# A nanobody against the helical surface of an anti-sigma factor antagonist

The starting design was a 125-residue nanobody (VHH) that set all three of its CDR loops against a largely helical surface of an anti-sigma factor antagonist from Eubacteriales. The structures were predicted, and every change in binding was computed from them rather than measured.

Target sequence: MNMIETDCGTYIRLMVEGRIDVTTSPKLQAQILSCFQKKNELVIDFLNVEYISSAGLRALLIGQKTAISKRGNMKLVNVNDTVMHVLKMSGFQNILNIEA

Starting nanobody: QVQLVESGGGLVQAGGSLRLACIASGRTSSLETMAWFRQAPGKEREFVAAILIGFDHTYYGESVKGRFTISRDNAKNTVYLQMNRLKPEDTAVYFCAAENDIVLDSAELRRADFWGQGTQVTVSS

Modelled complex:
Amino acid sequence: MNMIETDCGTYIRLMVEGRIDVTTSPKLQAQILSCFQKKNELVIDFLNVEYISSAGLRALLIGQKTAISKRGNMKLVNVNDTVMHVLKMSGFQNILNIEA
Amino acid sequence: QVQLVESGGGLVQAGGSLRLACIASGRTSSLETMAWFRQAPGKEREFVAAILIGFDHTYYGESVKGRFTISRDNAKNTVYLQMNRLKPEDTAVYFCAAENDIVLDSAELRRADFWGQGTQVTVSS
């Protein structure tokens, strides 16, 4: 799993590539929290995310909690059908800010 | 330190309803997940339902989905289990559990940090 962070002025864009599983989710969680130490607006780009596990979903929920506590926003973009299905089956489409 | 106290158990006829409550006290501000488990004599603890405190997101064990509802009262640090259409197979001691972490996997909740003493639910035919 690779991550590329871009400073977009009013927000940070975090591009994630590969699989988000139990072994990679701690790194994703840490990077999201690091981004929120810099800015209150985060866009996570899922264009190259192939798979997400329950550990990855937990990392996203921790990020969402952090965004709320900072009165900011965390938005997921370019989510493919496979990952979107997992998010919807878990009921997270009502919790996470996902661009359709 | 967190203490959990269950209430609302009892004897009910099949098809009936009960509402369990779990009151959390102590250092409750860091709790992220609360859950219900149950244990029938001679069986392993079975996951029933969980709620993510900050999100009001809920998930259920397959055997109770559609019949049981977990909910909470933000002001009282209280979690409820509404049990409808009860069956004799629902007879068990029901335990409240709580965890400081967000937990989405019921297997991980078996190792939760905080547990209540349990309340008996008996469903007669």

Residues are numbered sequentially along each chain, without an antibody scheme. In CDR1, E32 formed a salt bridge with target K65. In CDR2, F55 lay against target L61, Q64, K65 and I95, while H57 hydrogen-bonded to the backbone of target S90 and touched G91, F92 and I95. In CDR3, D101 paired with the charge of target R58, I102 met target R58, L61 and I62, and L104 rested among target L57, R58, L61 and F92.

Each variant was made from the baseline, meaning the best design up to that point.

## Positions in CDR2 and CDR3

The first replacement, H57->Y in CDR2, left predicted affinity about the same. Tyrosine kept the hydrogen bond to the backbone of target S90 and the contacts with F92 and I95, although it leaned on S90 in place of G91. Both side chains combine a flat ring with a hydrogen-bonding group, which probably let them do the same job. The starting design remained the baseline.

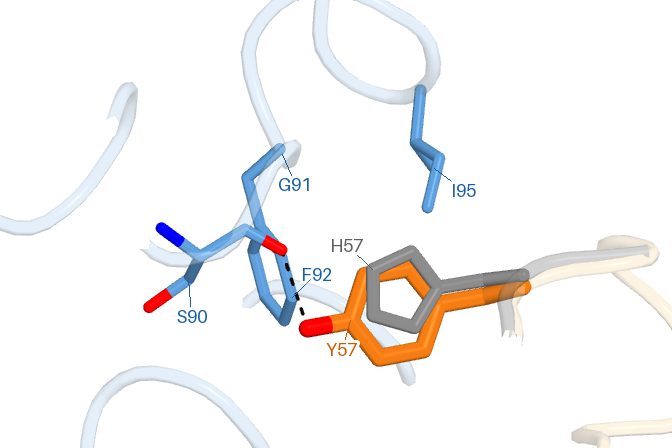
H57->Y beside target S90, G91, F92 and I95, with the old side chain in gray, the new one in orange and target residues in blue. In every panel, a dashed line is a polar contact in that particular model; the discussion ignores those that don't recur across predictions.

With R111->E in CDR3, the variant ranked level with the baseline and was not kept. Neither side chain made lasting contact with the target, which may explain why a charge reversal mattered so little. Elsewhere, nanobody I102 lost its contact with target I62, at no evident cost.

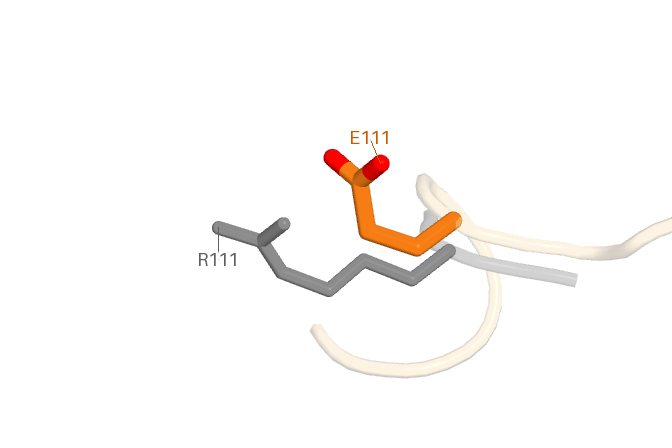
R111->E, with no target residue near enough to be drawn.

Combining D56->R, H57->Y and V103->I was predicted to destabilize the complex, so the baseline stood. Y57 again met target S90, F92 and I95, while positions 56 and 103 had no steady partner before or after. The contacts did not explain the loss. Arginine added positive charge to a loop binding near target K65, a possible cause, but it was never tested alone.

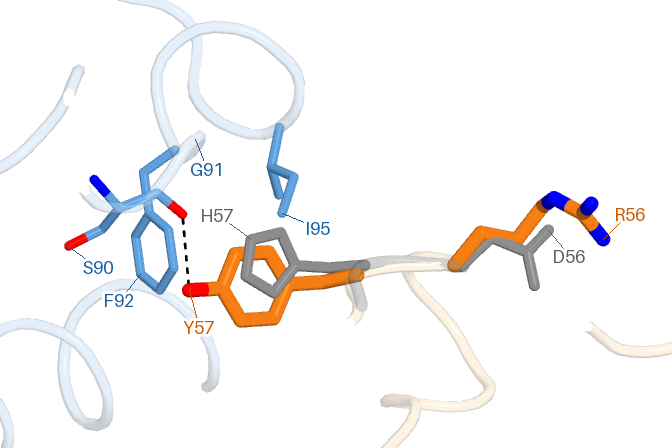
H57->Y and D56->R, shown with target S90, G91, F92 and I95.

## The loops around target R58, L61 and K65

When E32->R, D101->N and I102->Y were made together, predicted affinity fell sharply. The variant could not be placed reliably on the target, so its contacts were unknown. The two acids had formed salt bridges with target K65 and R58, and I102 had fitted against R58, L61 and I62. Lost charge pairing, repulsion from K65 and crowding by tyrosine could each have contributed. None of the replacements was kept.

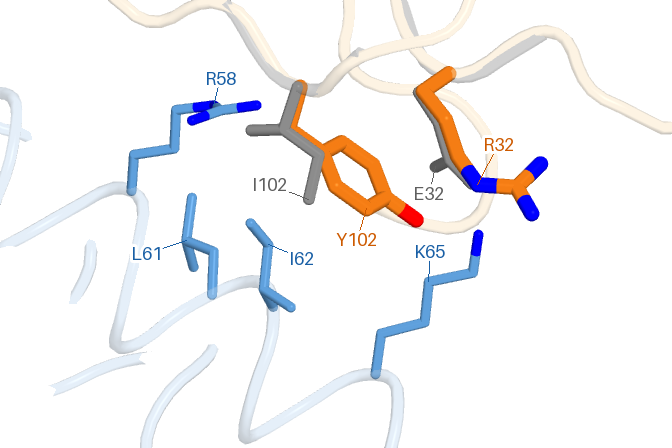
I102->Y and E32->R, with the variant laid onto the earlier design's pose beside target R58, L61, I62 and K65.

The variant carrying L52->Y, I102->T and L104->V ranked far lower and was also dropped. All three original side chains had reached target L61, although L52 only grazed it. Threonine is smaller and more polar than isoleucine, and valine is shorter than leucine, so the nonpolar cover over L61 may have thinned. No dependable binding arrangement emerged, and the three effects could not be separated.

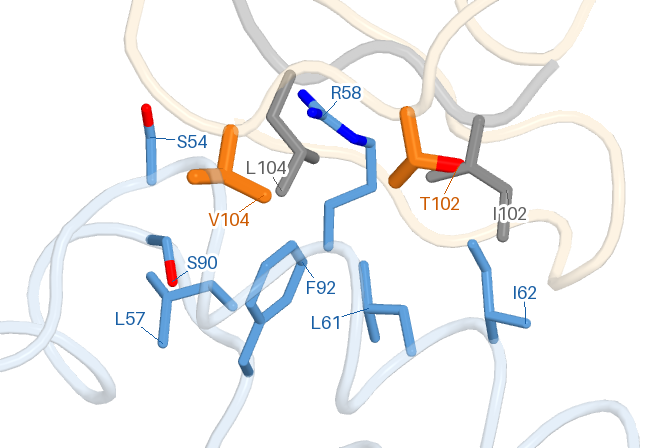
L104->V and I102->T among target residues including L57, R58, L61, I62 and F92.

S106->P in CDR3 was expected neither to help nor to hurt. Neither serine nor proline engaged the target consistently. Proline restricts the backbone, but this part of the loop apparently accepted the restriction without gaining from it, and the baseline was unchanged.

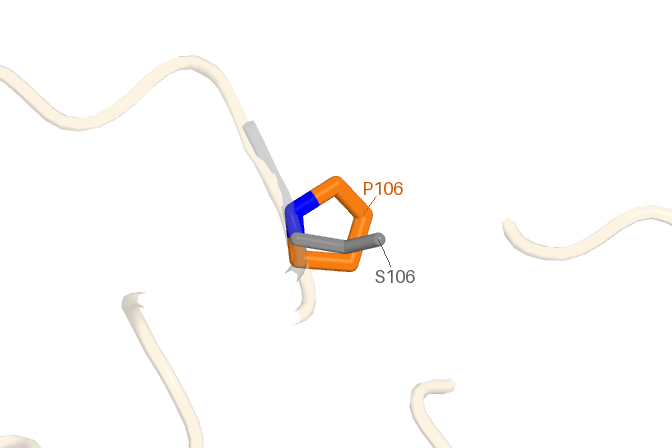
S106->P, with no target residue within drawing range.

E32->P in CDR1 gave a variant predicted to bind much more weakly. Glutamate had lain alongside target K65 and paired with its charge, whereas the proline variant had no trustworthy position on the target. Proline cannot form a salt bridge and might also have distorted the loop, so the loss could reflect either effect. E32 stayed.

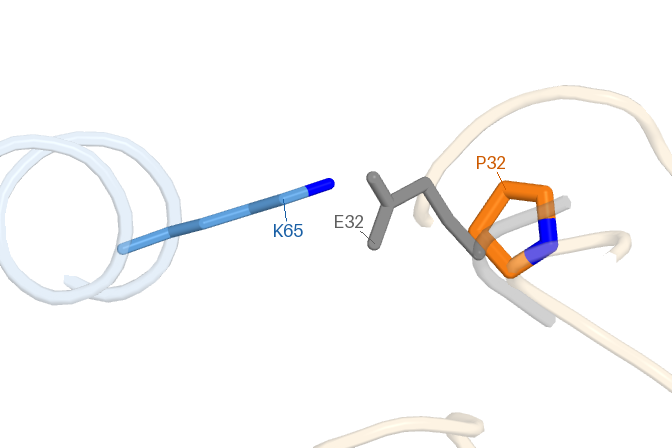
E32->P next to target K65.

Predicted affinity fell with L104->Y in CDR3. Leucine had contacted target L57, R58, L61 and F92. Tyrosine kept F92 and both touched and hydrogen-bonded to target S90, but it gave up the other three partners. The new polar bond apparently did not repay the lost fit against the helix, and leucine was retained.

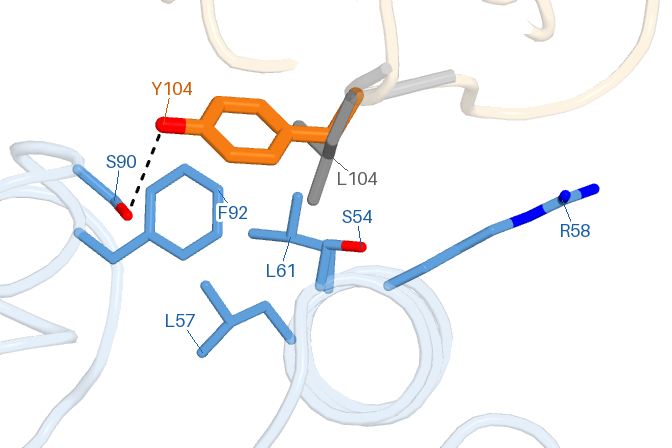
L104->Y with target S54, L57, R58, L61, S90 and F92.

The CDR2 replacement F55->S was predicted to destabilize the complex severely. The phenyl ring had spanned target L61, Q64, K65 and I95, and without it the nanobody's placement became uncertain. A small, polar serine probably could not cover such a broad patch of hydrocarbon. The baseline kept F55.

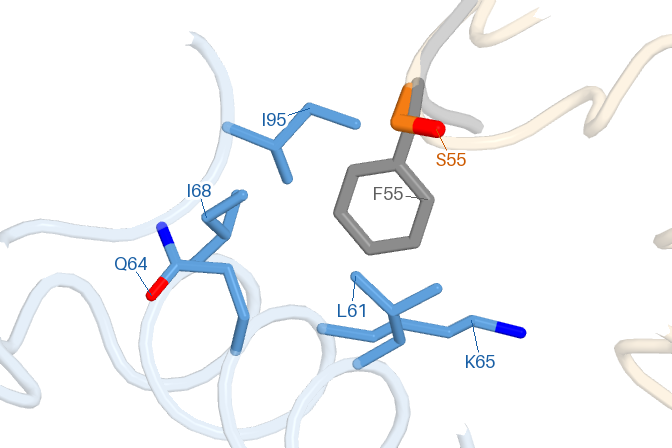
F55->S, with the variant laid onto the earlier design's pose near target L61, Q64, K65, I68 and I95.

## Along CDR2 and the first half of CDR3

Together, I53->L, H57->Y and V103->I made no appreciable difference to the ranking and were not adopted. Position 53 had no lasting partner, Y57 made its familiar contacts, and I103 only brushed target R58. This variant shared two replacements with the lower-ranking one that contained D56->R, which strengthened the suspicion that arginine had been the trouble there.

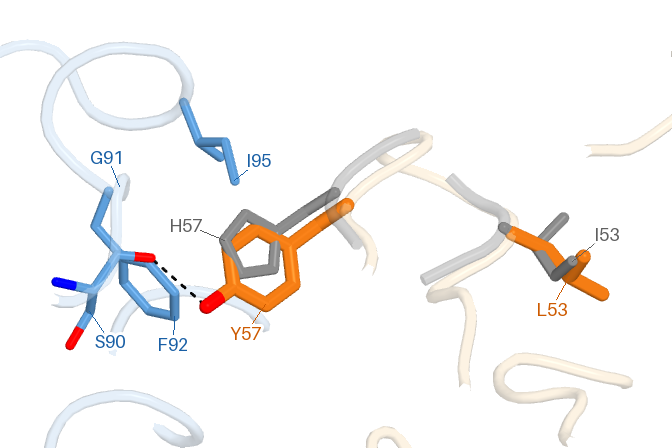
H57->Y and I53->L, shown with target S90, G91, F92 and I95.

With G54->L in CDR2, predicted affinity rose sharply. Glycine had made no steady contact, whereas leucine lay against target K65. Lysine carries its charge at the end of a long hydrocarbon chain, so it can accept a nonpolar neighbor as well as an acidic partner. Leucine probably buried more of that chain. This variant became the baseline.

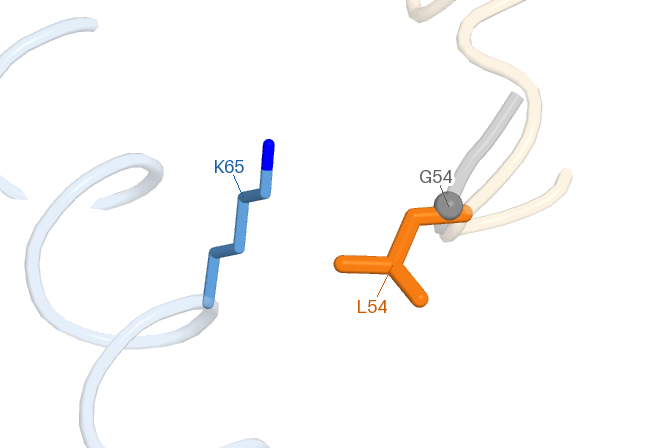
G54->L next to target K65.

On the new baseline, V103->I alone ranked about the same. Neither valine nor isoleucine held a contact with the target, so the extra carbon seemingly had nothing to cover. Valine was kept.

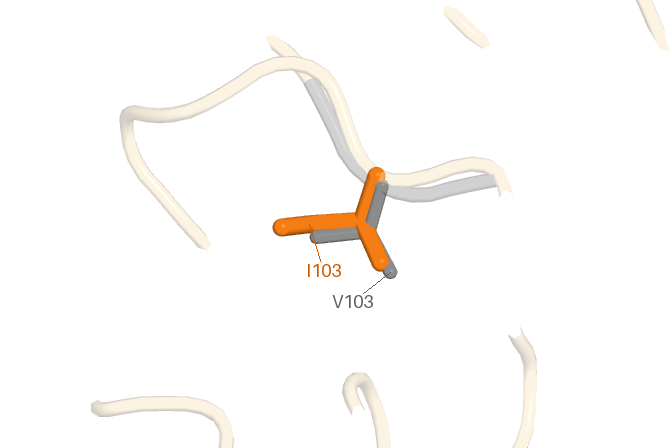
V103->I, with no target residue close enough to appear.

I53->L alone left predicted affinity essentially unchanged and was set aside. Although it adjoined nanobody L54, position 53 did not engage the target with either side chain. Neighbors in a loop can point in quite different directions, which may be why leucine mattered at one position and not at the next.

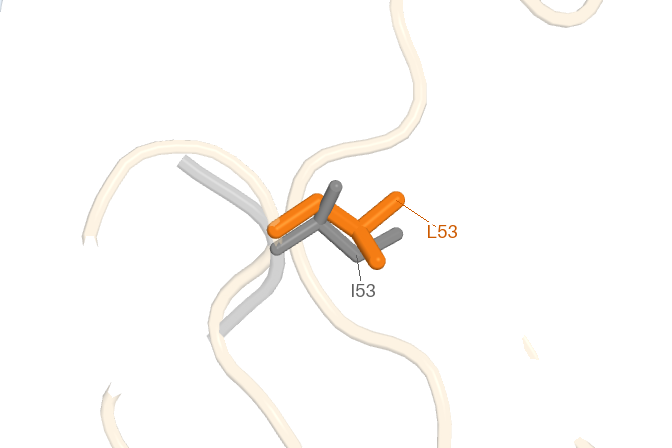
I53->L, with no target residue near enough to be shown.

The I102->Q variant was predicted to bind far more weakly. In the baseline, I102 rested on target L61 and I62 while its backbone hydrogen-bonded to target R58. The glutamine variant yielded no reliable complex to inspect. Its polar amide was probably a poor substitute for a branched hydrocarbon beside two nonpolar residues, and isoleucine remained.

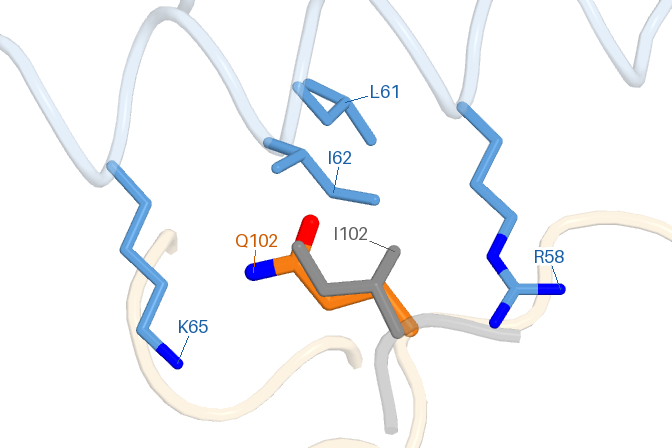
I102->Q with target R58, L61, I62 and K65.

## Across the three loops

The combination of E32->D, H57->Y and R110->L was predicted to stabilize the complex, and all three were carried into a new baseline. The shorter D32 preserved the contact and salt bridge with target K65. Y57 kept the hydrogen bond to the backbone of target S90 and added close contact with that residue, while position 110 had no steady partner in either form. Nanobody L54 now also reached target I68. A small adjustment of the loops may have improved the fit, but no single replacement could be credited.

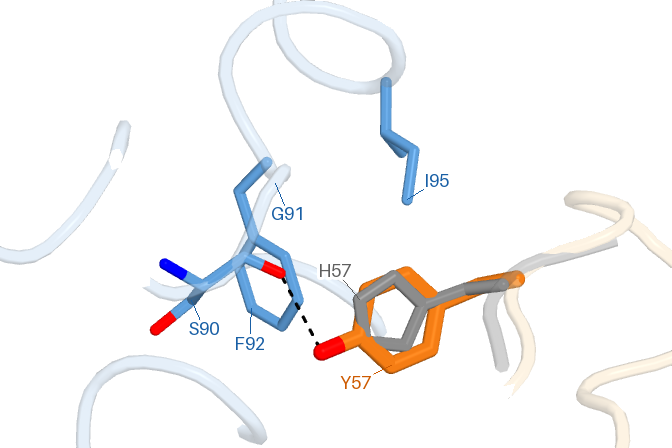
H57->Y beside target S90, G91, F92 and I95.

F55->M was expected to hurt greatly. Methionine still touched target L61, Q64 and I95 but lost K65, and the neighboring nanobody L54 lost target I68. Taken with the serine result, this suggested that position 55 needed more than nonpolar character: the breadth and rigidity of the ring probably mattered too. Phenylalanine was retained.

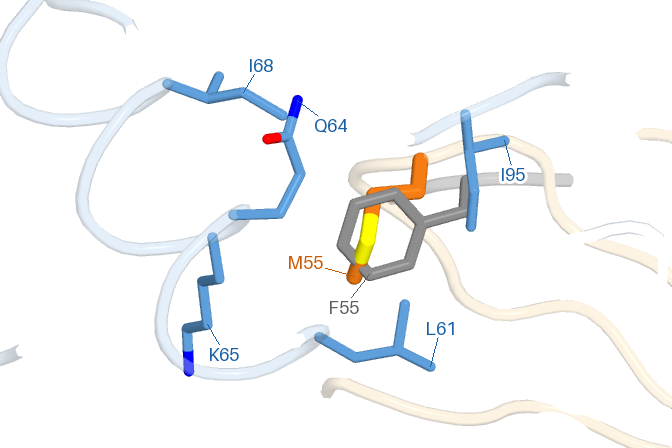
F55->M among target L61, Q64, K65, I68 and I95.

A variant with D32->E, I53->W and L54->G ranked far lower and was discarded. Glutamate kept the salt bridge with target K65 but no longer lay closely against it, and tryptophan found no lasting partner. Glycine surrendered the contacts with target K65 and I68. That loss was consistent with the earlier gain from G54->L, although the other two replacements may have contributed.

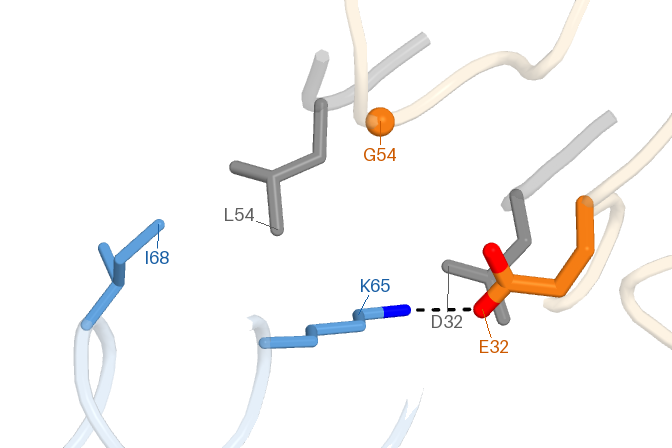
D32->E and L54->G with target K65 and I68.

The reversal Y57->H had little effect on predicted affinity, so tyrosine stayed. Histidine kept target F92 and I95 but lost the contact and hydrogen bond with S90, which therefore seemed dispensable here. By inference, the earlier three-part gain owed more to E32->D, R110->L or both than to the tyrosine.

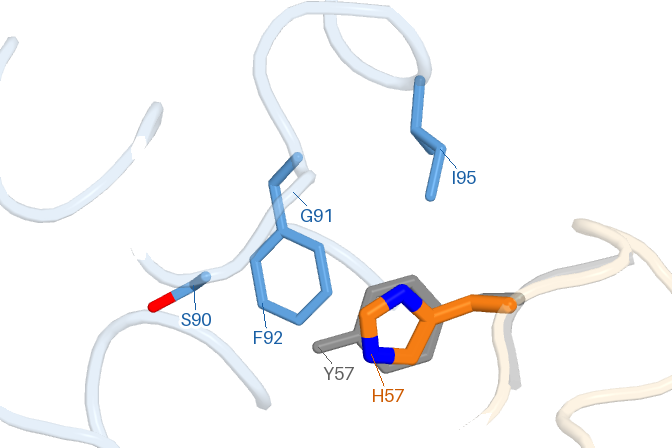
Y57->H beside target S90, G91, F92 and I95.

With I102->L, the nanobody was predicted to bind more weakly, and the baseline held. Leucine preserved the backbone hydrogen bond to target R58 and still met L61 and I62, so the contacts did not account for the difference. Isoleucine branches closer to the backbone, which may have suited the surface or the loop's shape better.

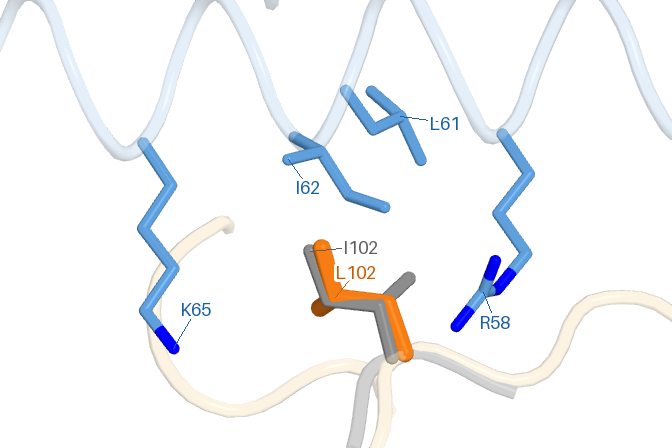
I102->L with target R58, L61, I62 and K65.

## The interface as a whole

The best design carried E32->D, G54->L, H57->Y and R110->L. It ranked far higher than the starting design, and its interface was predicted with confidence.

Final nanobody: QVQLVESGGGLVQAGGSLRLACIASGRTSSLDTMAWFRQAPGKEREFVAAILILFDYTYYGESVKGRFTISRDNAKNTVYLQMNRLKPEDTAVYFCAAENDIVLDSAELLRADFWGQGTQVTVSS

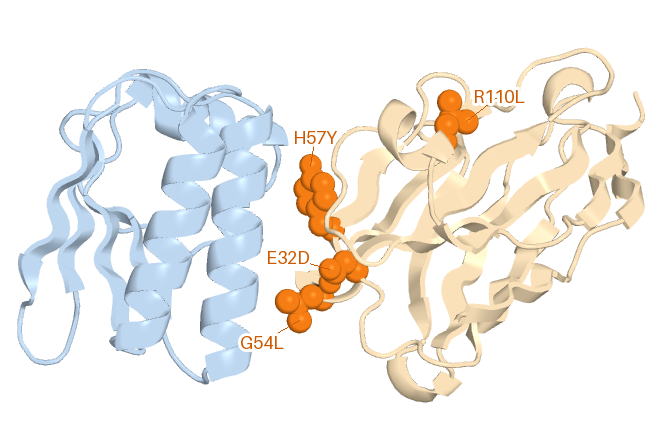
The whole final complex, with the target in pale blue, the nanobody in pale orange and the side chains that differ from the start as orange spheres.

The predictions favored well-fitted nonpolar side chains along the target's helical stretch from R58 to I68 and over nearby F92 and I95. In CDR2, this meant leucine at 54 against target K65 and I68, and phenylalanine at 55 across target L61, Q64, K65 and I95. In CDR3, it meant isoleucine at 102 over target L61 and I62, with its backbone bonded to R58, and leucine at 104 against target R58, L61 and F92.

They also favored an acid at nanobody position 32 to pair with target K65, with aspartate in the best design. Histidine and tyrosine served about equally at 57. The starting salt bridge from nanobody D101 was not among the final contacts and was never tested alone, so its value remained uncertain. Single replacements at nanobody positions 53, 103, 106 and 111 offered no clear gain.

The changes to avoid, according to these predictions, were proline at 32, a return to glycine at 54, loss of the ring at 55, a polar side chain at 102 and tyrosine at 104. Even methionine at 55 and leucine at 102 lowered predicted affinity, suggesting that this target selects for the shape of a side chain as well as its nonpolar character.